Q: The target is a peptidylprolyl isomerase from a Pseudobdellovibrionaceae bacterium, with this sequence: MNQPFKVFHILVKHEYEAQDVIKKIHEGMSFTQAAIKFSTCSSARDGGALGSYKPGRFVETFDEAVTVMPMDTISPPIRTQFGFHIILKK

The starting antibody Fv, numbered sequentially along each chain, is: VH: EVQLVESGGGLVQPKGSLKLSCAASGFTFSRSAMNWVRQAPGKGLEWVARIANKPYNYVTYYADSVKDRFTISRDDSQSMLYLQMNNLKTEDTAMYYCVRSGRNYWGQGTSVTVSS VL: DIQMTQSPASLSASVGETVTITCRASGNIFGDLAWFQQKQGKSPQLLVYNADLLADGVPSRFSGSGSGTQYSLKINSLQPEDFGSYYCQHSADYPYTFGGGTKLEIK

Predicted complex (target, then binder):
Amino acid sequence: MNQPFKVFHILVKHEYEAQDVIKKIHEGMSFTQAAIKFSTCSSARDGGALGSYKPGRFVETFDEAVTVMPMDTISPPIRTQFGFHIILKK
Amino acid sequence: EVQLVESGGGLVQPKGSLKLSCAASGFTFSRSAMNWVRQAPGKGLEWVARIANKPYNYVTYYADSVKDRFTISRDDSQSMLYLQMNNLKTEDTAMYYCVRSGRNYWGQGTSVTVSS
Amino acid sequence: DIQMTQSPASLSASVGETVTITCRASGNIFGDLAWFQQKQGKSPQLLVYNADLLADGVPSRFSGSGSGTQYSLKINSLQPEDFGSYYCQHSADYPYTFGGGTKLEIK
């Protein structure tokens, strides 16, 4: 049974910026603090929170990444028309 | 079925050492961050330490009360979590729980008593 | 460090009543809050994660709510098996602190 989850993201303009943010998270920065500090999306003020997942809620490439990634991990940089996303589902 | 089984608790003198183990089964251990949480007799819960999984580069975190005395580690090939406890104090007396992050599952705990 | 202030510390109620337990964080925790139930002599069990999502197998009479620094656990129509201790925990930043607990006793 699939448990419900919420989606979080960090949006940056360039892939190298996404890799730099991933490195900081790997060095111990929490995802929510990284979102506040680096994300260009308005959700940054909410720790990157995008709310509960529902099918069709996100653009196709983002949605595909969310549905296949494991719980409680971060994604690699995911390209959309908005830039590069680092996604967390939890 | 998820199982977490702690072992290695016991009676130890102050300034002594003890190593706790937690055997995990029923889930992909390497995909979960893992924690130790303790509960002193008759008291509430206290988070002790956390170790991230591989995507988060196995980064470790500690409560201030145990920092530099306790070391959390993991062996993904054997699905084991460990807590090395050094320079133990009477304040470390507690039930120690192994806890999977995310969709939490708690082991039954292993008891540590630090007494002269 | 973010501190969790949980209230009340103890609560007496009868079967069938509705009770509410609250946690206040000293800083924004962005909904990164879990609720746990601990029955006497047993390990804690997850009830609610991400402030308002029920863990698998948890009865729908439990519900979580809140945002920012204020969070609540509501238990509707208390059952005999609901008596015990309840704890909140945030996971917004390190350390992942717990609230002080609420002991829920039968009146």

A: All structures here, and all judgments of whether an edit strengthens, weakens or preserves binding, are computed rather than measured.

Q: What happens when heavy-chain G102P is combined with light-chain F30L and Y49S?

A: G102 grazes target D72, F30 rests against target T32, I36, D46 and G47, and Y49 hydrogen-bonds to the backbone of target P4. Predicted affinity decreases sharply, and no reliable binding pose emerges. Losing two aromatic rings or stiffening CDR-H3 with proline could be responsible, but the effects cannot be separated.

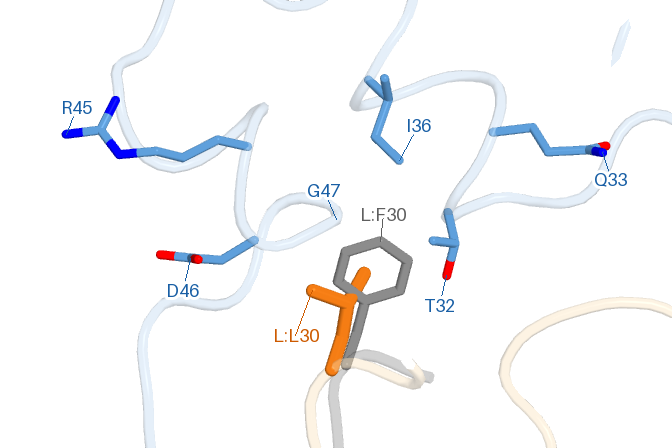
Light-chain F30L near target T32, I36, D46 and G47, with the old side chain gray, the new one orange and target residues blue. Only one of the repeated predictions is pictured each time, with dashes for its possible hydrogen bonds; the text goes by what most predictions agree on, which may be fewer bonds.

Q: What about light-chain F30Y with N50F?

A: F30 covers that same patch, while N50 lies against target K6 and hydrogen-bonds with K6 and K90 through backbone atoms. The pair is expected to hurt badly, leaving the complex without a dependable model. Either the added hydroxyl or a bulky ring beside the two lysines may fit poorly.

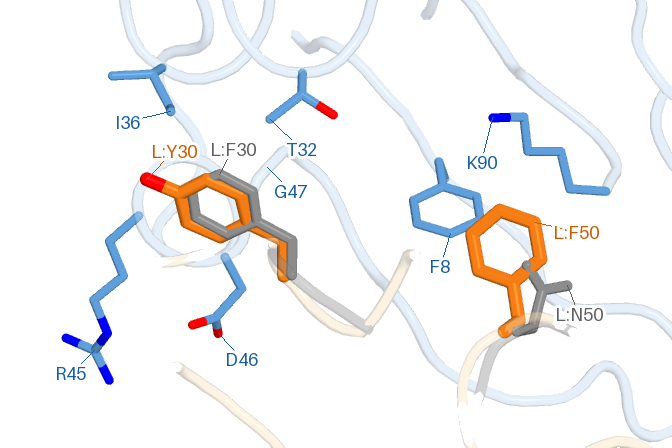
Light-chain F30Y and N50F with target F8, T32, I36, D46 and K90.

Q: And heavy-chain Y56N alone?

A: Y56, in CDR-H2, leans on target T73 and I74 and hydrogen-bonds to the I74 backbone. Predicted affinity increases, so this variant becomes the template. Asparagine keeps the bond and the T73 contact. Heavy-chain R50 gains a salt bridge with target D72, while heavy-chain R31 and N53 gain hydrogen bonds to the target's V68 backbone and T73, respectively. The smaller residue probably lets the heavy chain settle closer.

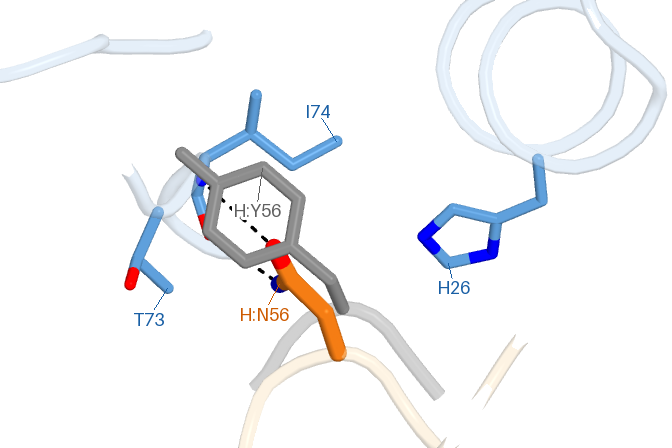
Heavy-chain Y56N near target H26, T73 and I74, with the old binder laid onto the new pose.

Q: How do light-chain Y49I and N50F fare together?

A: Y49 bonds to the target's P4 backbone, and N50 contacts target K6 and K90. There is a large decrease in predicted affinity, with no trustworthy pose. Isoleucine cannot offer tyrosine's hydroxyl, and phenylalanine lacks asparagine's polar amide. N50F is again suspect, though it comes with another edit both times.

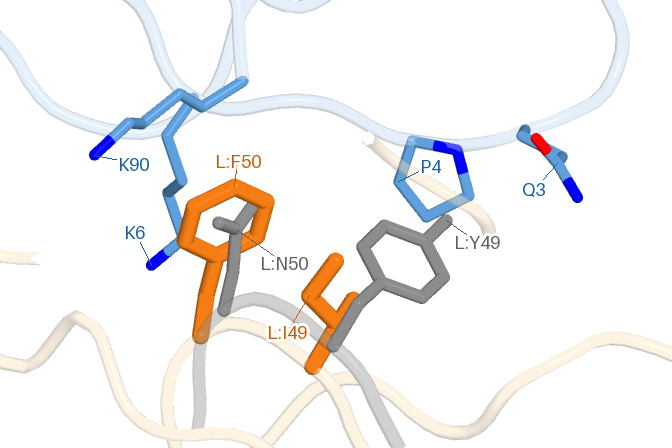
Light-chain Y49I and N50F with target Q3, P4, K6 and K90.

Q: What does light-chain L53Q do?

A: L53, in CDR-L2, sits against target P4 and K6. The edit is expected to help and enters the template. Glutamine only brushes P4. Heavy-chain N56 gains contact with target H26, but hydrogen bonds to target D72 and T32 disappear. These contacts do not explain the gain.

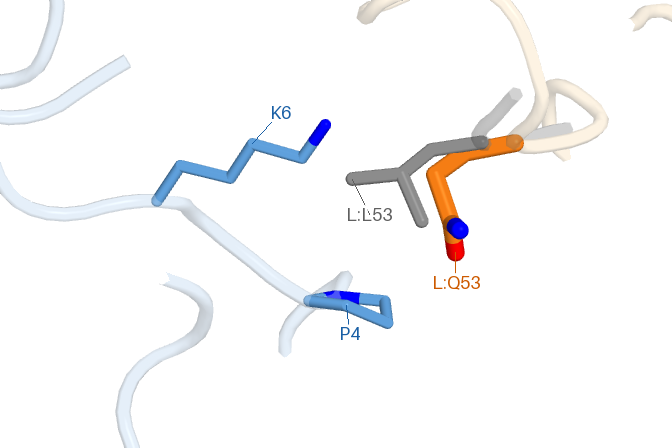
Light-chain L53Q beside target P4 and K6.

Q: What about heavy-chain R50H?

A: In the template, this CDR-H2 arginine hydrogen-bonds to the backbone of target D72. Predicted affinity decreases steeply. Histidine makes no lasting target contact, and heavy-chain N56 leaves target H26, although heavy-chain N57 picks it up. Shorter and mostly uncharged, histidine probably cannot replace arginine's reach toward this acidic residue.

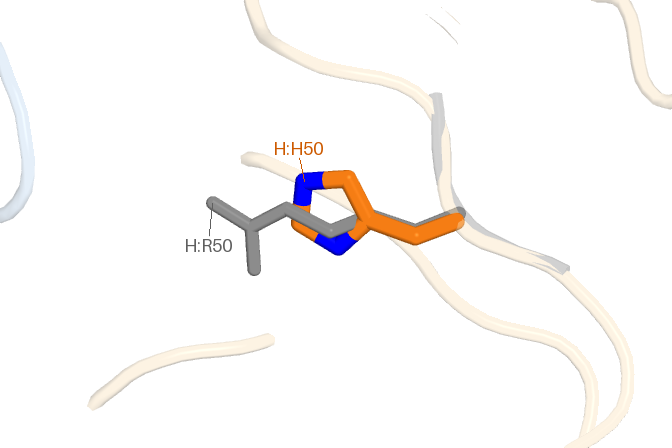
Heavy-chain R50H, with the old binder laid onto the new pose and no target residue close enough to draw.

Q: Suppose heavy-chain R103I comes with light-chain D32G and N50Q?

A: R103 hydrogen-bonds to target Q3 and the P4 backbone. D32 forms a salt bridge with target K90, and N50 contacts target K6 and K90. This combination is expected to hurt greatly, and the pose becomes uncertain. Removing both arginine's hydrogen-bond donors and the charge paired with K90 is a plausible cause, but no edit is isolated.

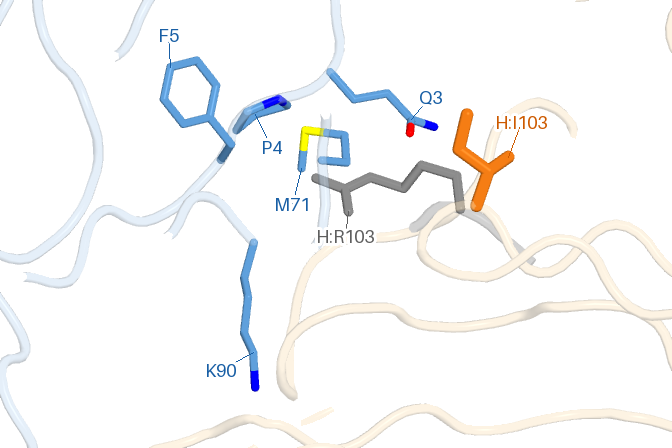
Heavy-chain R103I near target Q3, P4 and F5, with the variant laid onto the earlier design's pose.

Q: And light-chain N50Q with heavy-chain S32D?

A: N50 touches target K6 and bonds to the K90 backbone, whereas S32, in CDR-H1, has no stable contact. Predicted affinity increases, and both edits join the template. Q50 lies against both lysines, and the new aspartate just reaches target P70. Target H26 gains a hydrogen bond from heavy-chain N56 and packing from heavy-chain Y61, while contacts with target T73 are lost. A longer amide may suit the lysines, though neither edit can take sole credit. N50Q alone therefore seems unlikely to explain the previous variant's result.

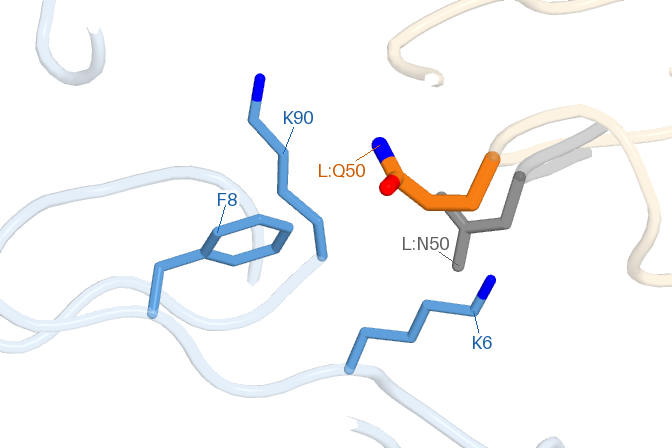
Light-chain N50Q with target K6, F8 and K90.

Q: What does light-chain A92S change?

A: A92, in CDR-L3, uses its backbone to hydrogen-bond with target S30. Predicted affinity is essentially unchanged, and the template keeps alanine. Serine only skims target S30 and T32, suggesting that either small residue fits here.

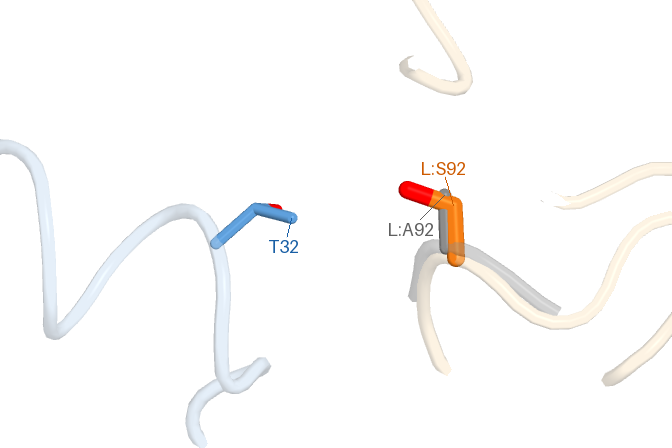
Light-chain A92S beside target T32.

Q: How about light-chain A55N with Y94A?

A: Both old contacts are faint, A55 with target Q3 and Y94 with target G28. Even so, predicted affinity decreases greatly. N55 gains a hydrogen bond to Q3, and A94 loses touch with the target. Despite some new contacts elsewhere, heavy-chain R50 loses its salt bridge and hydrogen bond with target D72, and heavy-chain N56 its bond to target H26. Y94 may support the neighboring heavy-chain loop, or N55 may shift the pose.

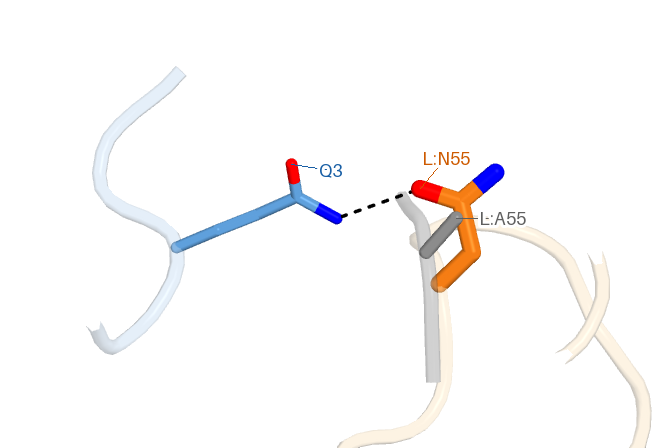
Light-chain A55N beside target Q3.

Q: And light-chain D56G with Y94F?

A: D56 rests on target Q3, and Y94 grazes target G28. These edits are expected to hurt. Neither replacement holds a target contact, and heavy-chain R31 comes away from target P70. The loss could reflect the missing aspartate, glycine's flexibility or the missing tyrosine hydroxyl.

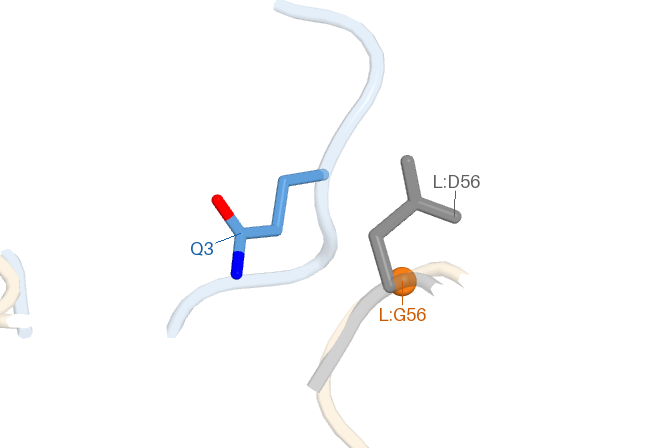
Light-chain D56G beside target Q3.

Q: What happens with light-chain D32G, Y49L and D52N?

A: D32 and D52 form salt bridges with target K90 and K6, respectively. Y49 touches target Q3 and bonds to the P4 backbone. A large decrease in predicted affinity follows, and the antibody cannot be placed with confidence. Stripping both lysines of their acidic partners is a likely contributor, though the lost tyrosine may matter too.

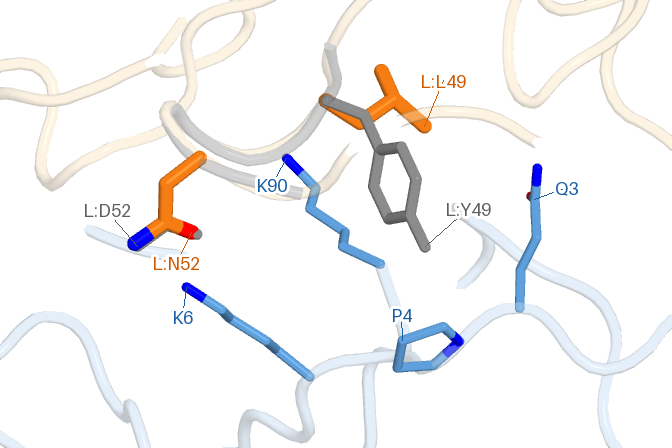
Light-chain Y49L and D52N near target Q3, P4, K6 and K90, with the variant laid onto the earlier design's pose.

Q: What about heavy-chain N56S with V59G?

A: Both residues lie against target H26, and N56 hydrogen-bonds to it and to the target's I74 backbone. The pair is expected to hurt severely. Serine scarcely reaches the target, glycine makes no steady contact, and heavy-chain Y61 also lets go of H26. New bonds to target T73 and S30 evidently do not compensate. Shortening both side chains probably dismantles the cluster around the histidine.

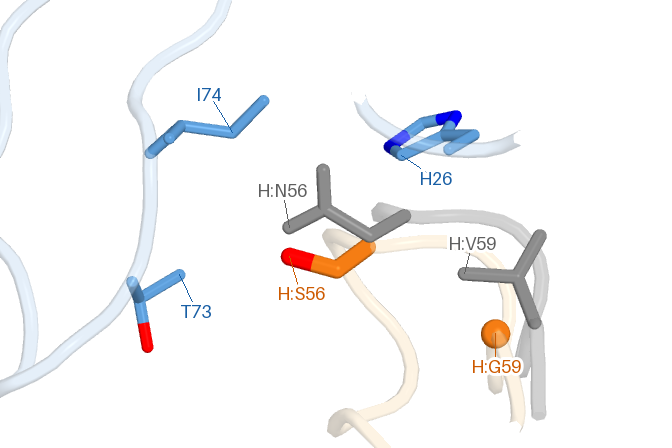
Heavy-chain N56S and V59G with target H26, T73 and I74.

Q: How does light-chain F30V fare alone?

A: F30, in CDR-L1, spans target T32, I36, D46 and G47. Predicted affinity decreases. Valine keeps T32 and D46 but misses I36 and G47, and heavy-chain Y61 stops packing on target H26. Being hydrophobic is apparently not enough, as the patch seems to need the ring's breadth.

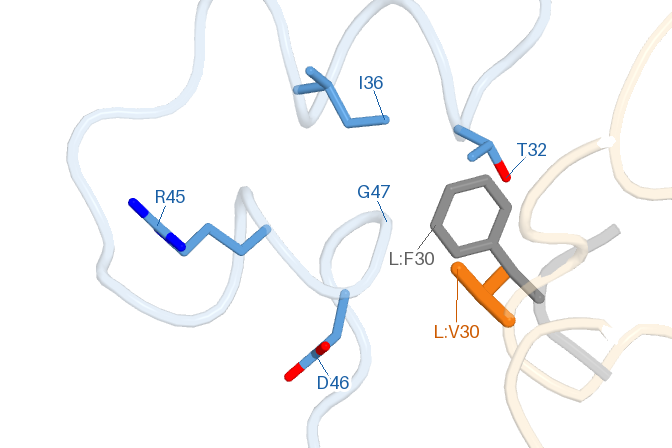
Light-chain F30V with target T32, I36, D46 and G47.

Q: And heavy-chain S101I?

A: S101, in CDR-H3, touches and hydrogen-bonds to target D72. Predicted affinity holds about level, so the template stays. Isoleucine makes only glancing contact with D72, while heavy-chain N56 gains a bond to target T73. Serine's bond seems dispensable, or else the new one offsets its loss.

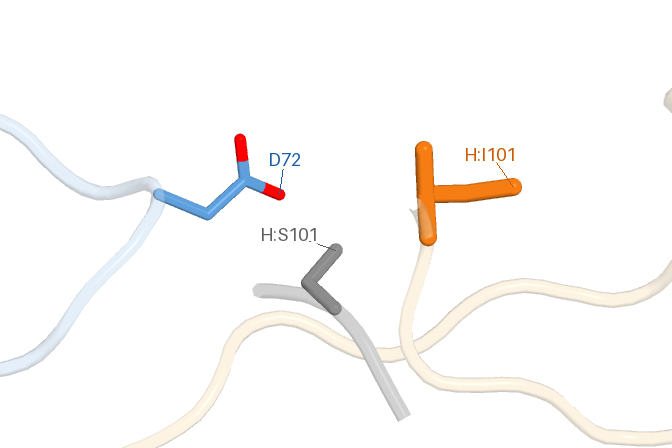
Heavy-chain S101I beside target D72.

Q: What about light-chain Q53L, A92S and D93S together?

A: Q53 rests on target K6, while A92 bonds to target S30 and D93 lies against it. Predicted affinity increases, and all three edits are kept. The restored leucine covers target P4, F5 and K6. Light-chain Y49 gains packing on P4, and light-chain Q50 a backbone hydrogen bond to K6. Both serines touch the target only lightly. Better nonpolar packing may contribute, but leucine's role is not isolated, and the opposite edit was expected to help in an earlier template.

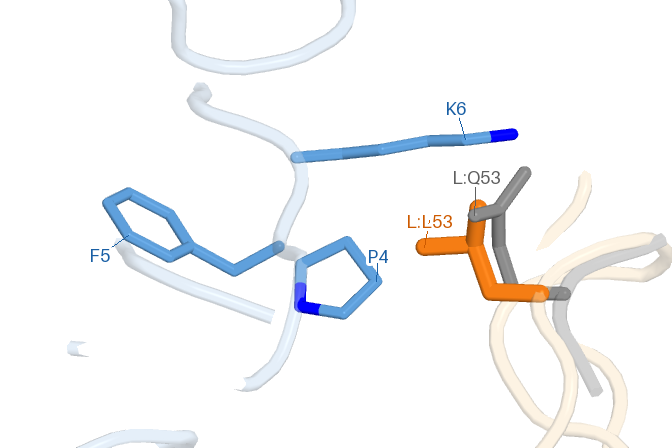
Light-chain Q53L with target P4, F5 and K6.

Q: Which design comes out best overall?

A: That last variant does, with a confidently modelled interface and much higher predicted affinity than the start. It carries heavy-chain S32D and Y56N and light-chain N50Q, A92S and D93S. Its sequence is: VH: EVQLVESGGGLVQPKGSLKLSCAASGFTFSRDAMNWVRQAPGKGLEWVARIANKPNNYVTYYADSVKDRFTISRDDSQSMLYLQMNNLKTEDTAMYYCVRSGRNYWGQGTSVTVSS VL: DIQMTQSPASLSASVGETVTITCRASGNIFGDLAWFQQKQGKSPQLLVYQADLLADGVPSRFSGSGSGTQYSLKINSLQPEDFGSYYCQHSSSYPYTFGGGTKLEIK

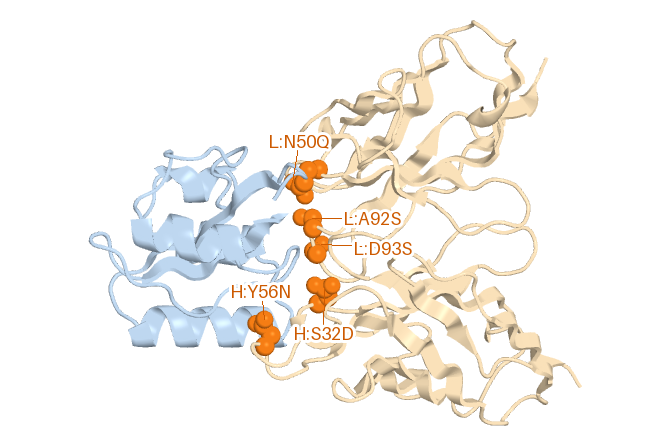
The whole final complex, with the target pale blue, the binder pale orange and side chains that differ from the start as orange spheres.

Q: What does this target want from a binder?

A: On the heavy chain, the predictions favor a long, positive R50 facing target D72, and a compact amide at position 56 that bonds to target H26 and the I74 backbone. Heavy-chain V59 and Y61 complete the packing around H26, while R31 reaches target V68 and P70.

On the light chain, they favor a broad F30 ring over target T32, I36, D46 and G47. They also favor acidic D32 and D52 opposite target K90 and K6, an amide at position 50 between those lysines, and Y49 at target P4, although these positions are only ever edited in combination. The preference at light-chain 53 depends on its surroundings, and light-chain 92 and heavy-chain 101 allow some variation.

The predictions argue against shortening heavy-chain R50 or light-chain F30, or trimming heavy-chain N56 and V59 together. With less certainty, they also discourage phenylalanine at light-chain 50, neutralizing the acids that face the lysines, and replacing light-chain Y49 or Y94.